# Shaping a nanobody against a cupin domain

The starting design is a 124-residue nanobody that rests its CDR2 and CDR3 loops against a cupin type-2 domain-containing protein from Alphaproteobacteria. All the structures and binding effects described here come from computer prediction, not laboratory measurement.

The target, possibly one domain of a larger protein: MIGIAEIAPNVSIGRHTHPGPESGYLIEGGFELLIDGEAPRMLKAGDSYKVPPRTVHDAKTGPEGAKVIATYVVEKGQPIASPAK

The starting nanobody: QVQLVESGGGLVQAGGSLKVSCAASGRISSRITLAWFRQAPGKEREFVSGITHNLIKIYADSVKGRFTISRDNTKNTVSLQMDSLKPEDTAVYYCAAVQEGPYDDFEEADYDYWGQGTQVTVSS

Residues are numbered sequentially along each chain, without an antibody numbering scheme. CDR2 runs alongside a target strand, with binder Lys57 and Tyr59 making backbone-to-backbone hydrogen bonds to target Glu6 and Ile4. CDR3 covers target Tyr72 and much of the loop from Gly77 to Pro83. From the binder's framework, Glu44 forms a salt bridge with target Lys76. Each round mutates the best nanobody so far, called the running best.

Round 1. The mutation p.Asp105Phe replaces a CDR3 aspartate that only grazes target Ile80 and Ala81. In silico, it should lower affinity, so it is dropped. The variant cannot be placed reliably on the target, leaving its contacts unknown. A bulky ring may be hard to accommodate here.

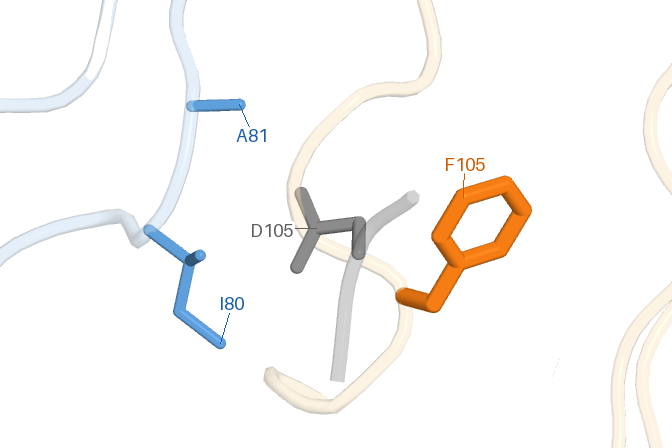
p.Asp105Phe near target Ile80 and Ala81, with the old side chain gray, the new one orange and target residues blue. The close-ups each come from a single predicted structure, whose polar contacts are dashed; the text goes by what most predictions agree on, which may be fewer bonds.

Round 2. In CDR2, p.Leu55Arg changes a leucine that brushes target Glu6, Ile7 and Ala8. When it comes to this mutation, predicted binding stays about where it was, and leucine remains. Arginine skims the same residues plus target Val11, while binder Pro102 gains contact with target Pro83. The position seems too peripheral for the swap to matter.

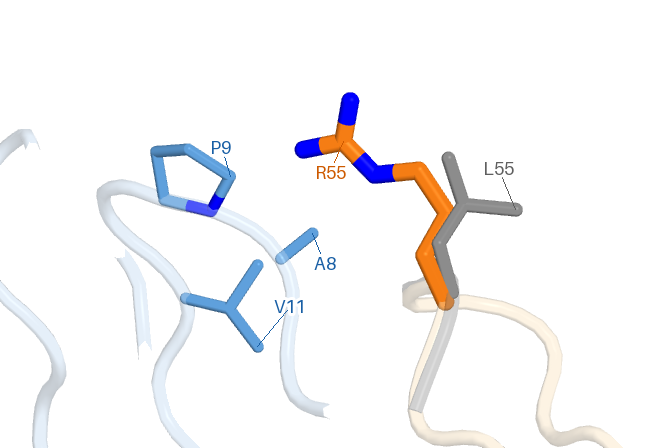
p.Leu55Arg beside target Ala8, Pro9 and Val11.

Round 3. With p.Tyr59Phe, the binder loses a hydroxyl from the residue that pairs with the backbone of target Ile4 and leans on Glu6. After this mutation, it likely binds as before, so tyrosine stays. Phenylalanine preserves both contacts, suggesting that the hydroxyl contributes little.

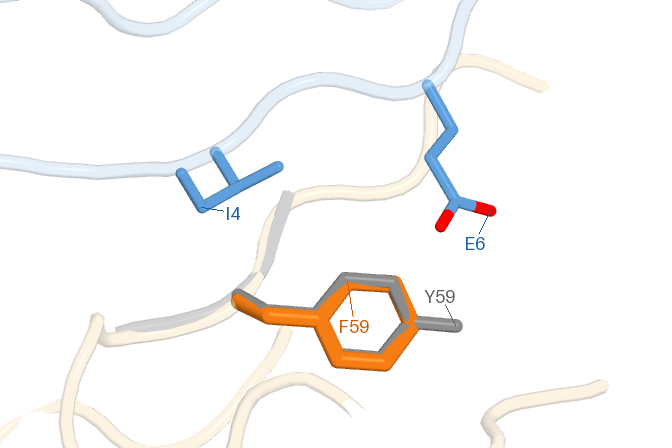
p.Tyr59Phe with target Ile4 and Glu6.

Round 4. Next, p.Glu107Phe puts an aromatic ring in place of a CDR3 glutamate lying against target Ile80. The computed verdict is neutral, and the running best stands. The ring keeps that contact and reaches target Met1, Gly3 and Tyr72. The contacts do not explain why this wider reach brings no gain.

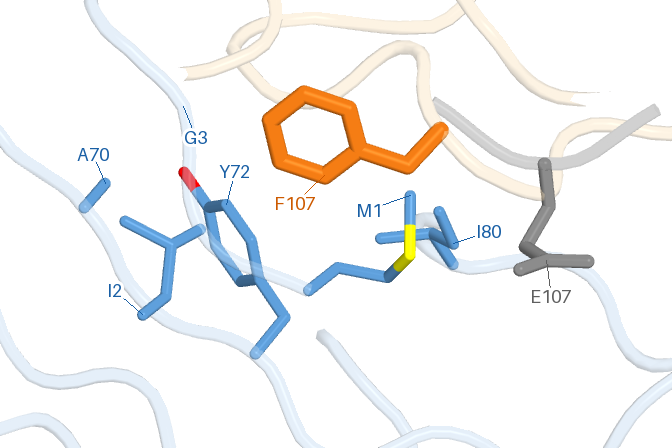
p.Glu107Phe, with the old binder overlaid on the new pose, among target Met1, Gly3, Tyr72 and Ile80.

Round 5. Three CDR3 mutations arrive together as p.Pro102Val/p.Phe106Met/p.Glu107Ser. Beforehand, the proline touches target Ala81, the phenylalanine sits against Met1, Tyr72 and Ile80, and the glutamate also meets Ile80. The predicted call is greatly enhanced binding, making this the running best. Each position keeps its partners, while Val102 adds target His16, Met106 adds target Gly3, and Ser107 hydrogen-bonds to the backbone of target Gln78. Binder Ile58 also reaches target Gly3, and binder Tyr103 trades target His16 for contact with Ala5 and a hydrogen bond to Tyr72. Swapping rigid residues for more adaptable ones may let the loop settle better, but no single mutation can take the credit.

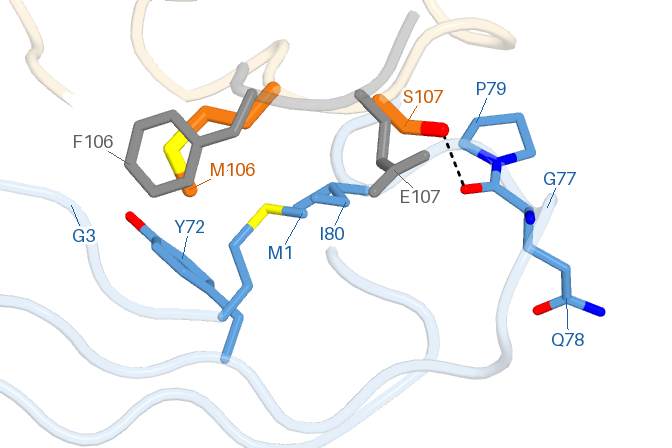
p.Phe106Met/p.Glu107Ser with target Met1, Gly3, Tyr72 and Gly77 through Ile80.

Round 6. Back in CDR2, p.Ile56Phe enlarges a side chain nestled among target Ile7, Val11 and Ile13. Against the running best, the variant is predicted to bind far more weakly, and it is discarded. No dependable bound arrangement emerges. This hydrophobic patch probably fits a branched aliphatic side chain more comfortably than a broad ring.

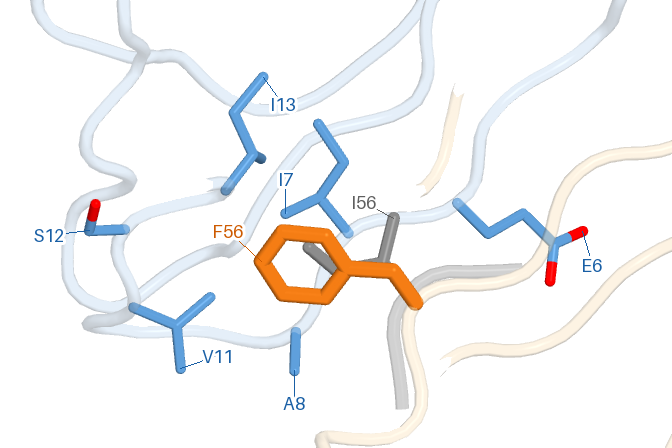
p.Ile56Phe amid target residues including Ile7, Val11 and Ile13.

Round 7. The mutation p.Ile58Arg introduces a long, charged side chain where isoleucine covers target Gly3 and Ala5. In silico, it should lower affinity sharply, so isoleucine stays. Arginine retains only the Ala5 contact, and binder Met106 loses target Tyr72. Arginine likely suits this nonpolar surface poorly and disturbs the neighboring CDR3 packing.

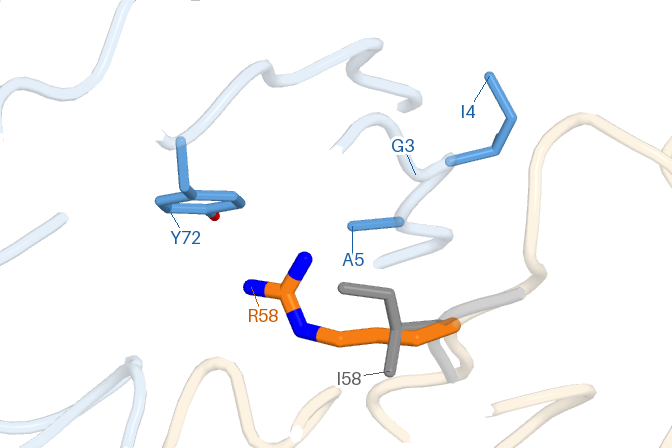
p.Ile58Arg with target Gly3, Ile4, Ala5 and Tyr72.

Round 8. With p.Thr52Ser, a methyl group comes off a CDR2 residue that has no consistent contact with the target. Now predicted binding gets better, and Ser52 joins the running best. Serine makes no lasting contact either. Elsewhere, binder Val102 gains target Pro83, binder Tyr103 loses its hydrogen bond to target Tyr72, and binder Asp104 loses a hydrogen bond to target His16 and packing against His18. These shifts do not clearly explain the gain, which may be an indirect effect on loop shape.

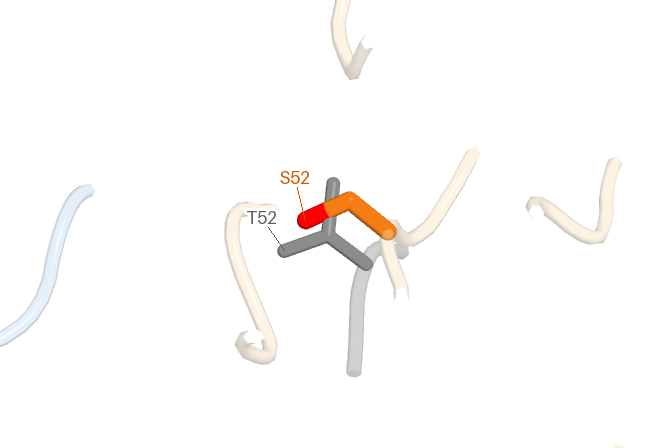
p.Thr52Ser, with no target residue close enough to draw.

Round 9. In CDR3, p.Val102Leu lengthens a side chain touching target His16, Ala81, Ser82 and Pro83. After this mutation, the nanobody is expected to bind more loosely, so valine stays. Leucine has the same partners, but binder Asp110 loses its hydrogen bond to the backbone of target Ala81, while binder Asp104 regains one to target His16. The extra bulk may nudge the loop out of position.

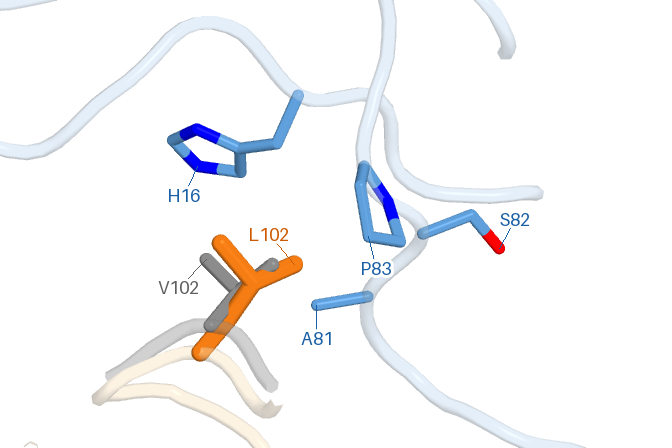
p.Val102Leu against target His16, Ala81, Ser82 and Pro83.

Round 10. Over in CDR1, p.Ile28Thr alters a residue with no regular partner on the target. The predicted verdict is neutral, and the mutation is left out. Threonine finds no partner either, which probably explains the indifference.

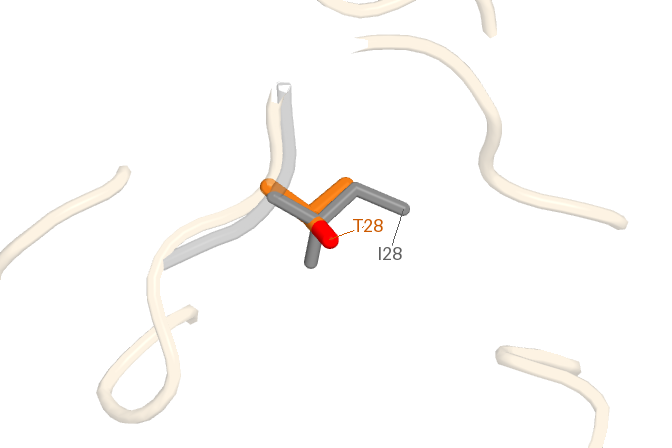
p.Ile28Thr, with no target residue near enough to show.

Round 11. The combination p.Asn54Tyr/p.Asp104Val/p.Ala109Ile spans both binding loops. The asparagine hydrogen-bonds to the backbone of target Ser12, the aspartate to target His18 and Tyr72, and the alanine rests on target Gln78 and Pro79. The predicted call is greatly reduced binding, and none is kept. The pose is too uncertain to read contacts from. Lost hydrogen bonds and added bulk are both plausible causes, but cannot be separated here.

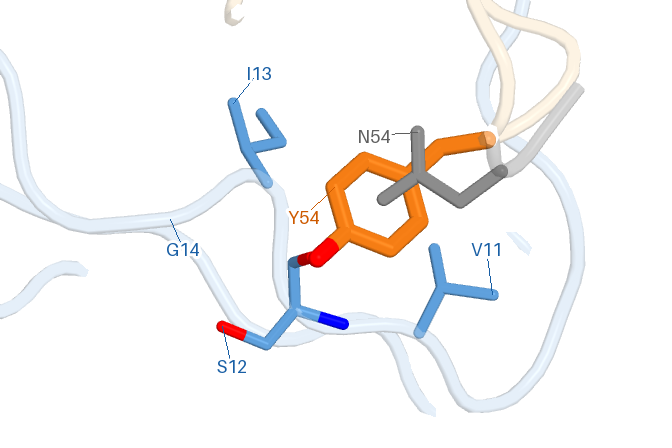
p.Asn54Tyr beside target Val11, Ser12, Ile13 and Gly14.

Round 12. The mutation p.Tyr59Arg replaces the tyrosine that pairs with target Ile4 and lies against Glu6. Versus the running best, the variant binds more weakly in the model and is set aside. Arginine keeps the backbone bond, packs against target Ile4 and forms a salt bridge with Glu6. However, it also approaches the target's positive Lys67, and binder Lys64 loses contact with target Ile4. Repulsion and the missing ring may outweigh the new salt bridge.

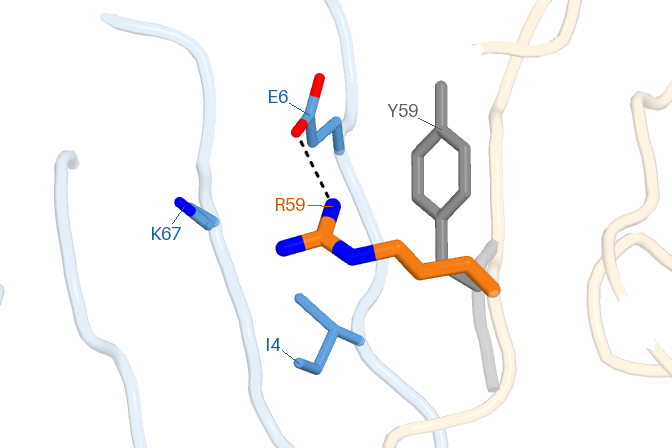
p.Tyr59Arg with target Ile4, Glu6 and Lys67.

Round 13. Next comes p.Asp104Asn/p.Asp105Trp/p.Ser107Leu. Going in, Asp104 hydrogen-bonds to target His18 and Tyr72, Asp105 grazes target Ala81, and Ser107 bonds to the backbone of target Gln78 while touching Ile80. In silico, the trio should lower affinity substantially, so it is dropped. Asn104 and Trp105 merely skim the target, while Leu107 meets target Met1, Val74, Pro79 and Ile80. The salt bridge to target Lys76 disappears, as do contacts from binder Ile58 and Asp61 to target Gly3 and Ile4. The new hydrophobic packing apparently cannot repay these losses, though the blame cannot be pinned on one mutation.

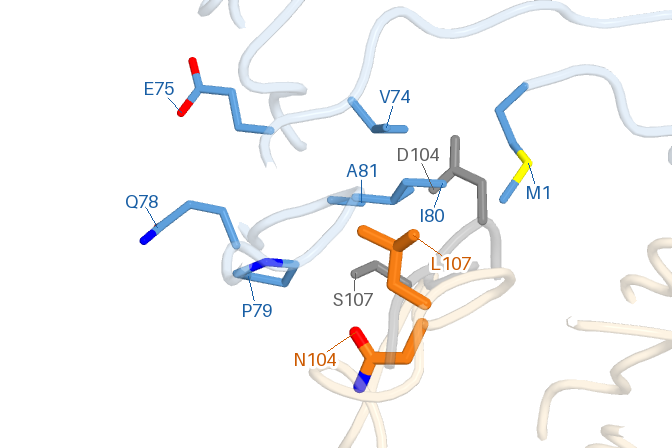
p.Asp104Asn/p.Ser107Leu with target residues including Met1, Val74, Pro79, Ile80 and Ala81.

Round 14. In p.Asn54Leu/p.Tyr59Phe/p.Asp104Thr, all three outgoing residues make hydrogen bonds: the asparagine to target Ser12, the tyrosine to Ile4, and the aspartate to His18 and Tyr72. For this combination, predicted binding gets much worse, and the running best holds. Leu54 trades its bond for contact with target Val11, Phe59 keeps tyrosine's contacts, and Thr104 has no stable partner. Binder Asp61 also loses target Ile4. Since p.Tyr59Phe alone is neutral in round 3, suspicion falls on positions 54 and 104.

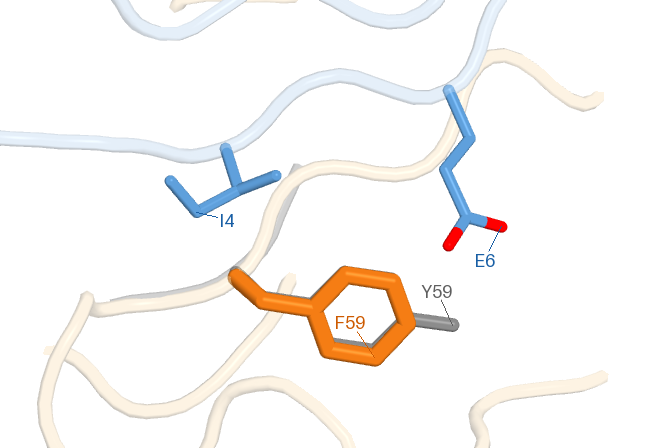
p.Tyr59Phe in the triple variant, beside target Ile4 and Glu6.

Round 15. With p.Asp105Ala, an aspartate lightly touching target Ala81 loses both size and charge. After this mutation, the nanobody is predicted to bind tighter and becomes the running best. Alanine makes the same faint contact, so the contacts offer no explanation. Given the setback with phenylalanine, removing the charge seems insufficient, and a small side chain may better suit the loop.

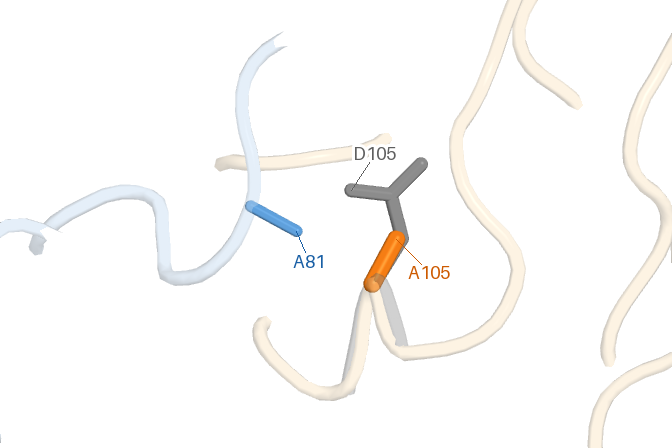
p.Asp105Ala next to target Ala81.

Round 16. The mutation p.Asp104His replaces the aspartate that hydrogen-bonds to target His18 and Tyr72 while sitting near the likewise negative Glu22. The computed verdict is a large loss, so aspartate stays. Histidine hydrogen-bonds to target His16 and presses against His16, His18 and Tyr72, but the original bonds are gone. A compact carboxylate making those bonds appears to be worth any repulsion from target Glu22.

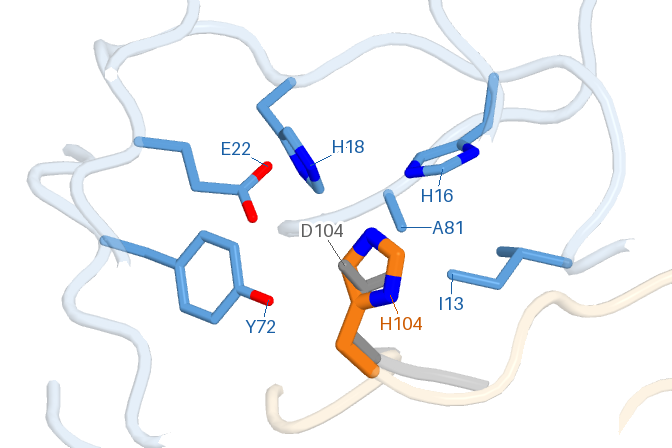
p.Asp104His among target residues including His16, His18, Glu22 and Tyr72.

Round 17. On its own, p.Ala109Ile enlarges the CDR3 alanine resting on target Gln78 and Pro79. The predicted call is reduced binding, and alanine is retained. Isoleucine keeps target Pro79 but exchanges Gln78 for Gly77. A small side chain probably lets the two loops fit more closely.

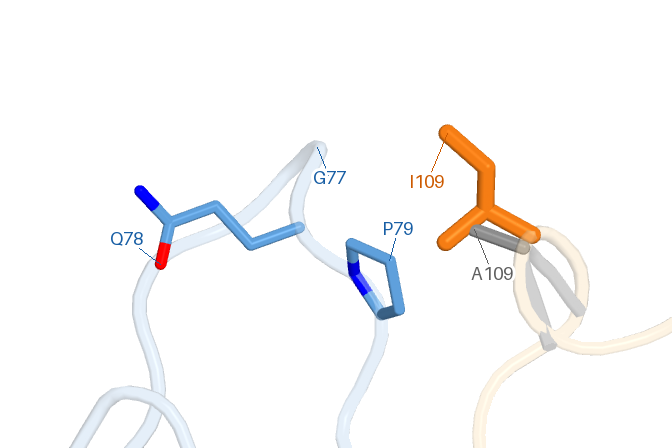
p.Ala109Ile against target Gly77, Gln78 and Pro79.

The best design overall comes from round 15 and carries p.Thr52Ser/p.Pro102Val/p.Asp105Ala/p.Phe106Met/p.Glu107Ser. It is predicted to bind far better than the starting nanobody, with a confidently modelled interface.

Its sequence: QVQLVESGGGLVQAGGSLKVSCAASGRISSRITLAWFRQAPGKEREFVSGISHNLIKIYADSVKGRFTISRDNTKNTVSLQMDSLKPEDTAVYYCAAVQEGVYDAMSEADYDYWGQGTQVTVSS

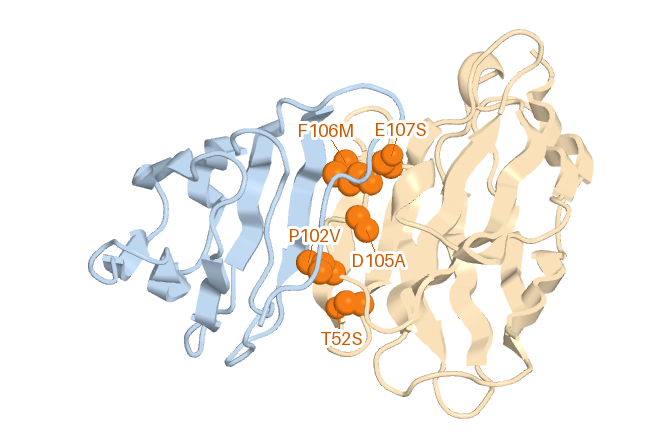
The final complex, with the target pale blue, the binder pale orange and the changed side chains as orange spheres.

So what does this target want? Along its first strand, the predictions favor backbone pairing through binder positions 57 and 59, with an aromatic ring at 59. They also favor isoleucine at 56 and 58, covering the target's Ile7, Val11 and Ile13 patch and its Gly3 and Ala5 surface. Binder Asn54 may be worth keeping for its hydrogen bond, though it is never changed alone, and serine is preferred to threonine at 52.

In CDR3, the predictions favor Asp104, bonded to target His18 and Tyr72, since every variant replacing it fares far worse. They prefer valine over leucine at 102 and alanine at 105 and 109. Binder Met106 supplies flexible hydrophobic packing and Ser107 a hydrogen bond to the target backbone, although their benefit is seen only together with Val102. The predictions argue against phenylalanine at binder positions 56 and 105, arginine at 58 and 59, and added bulk at 102 and 109. Covering more of this target appears to matter less than fitting it closely with the key hydrogen bonds intact.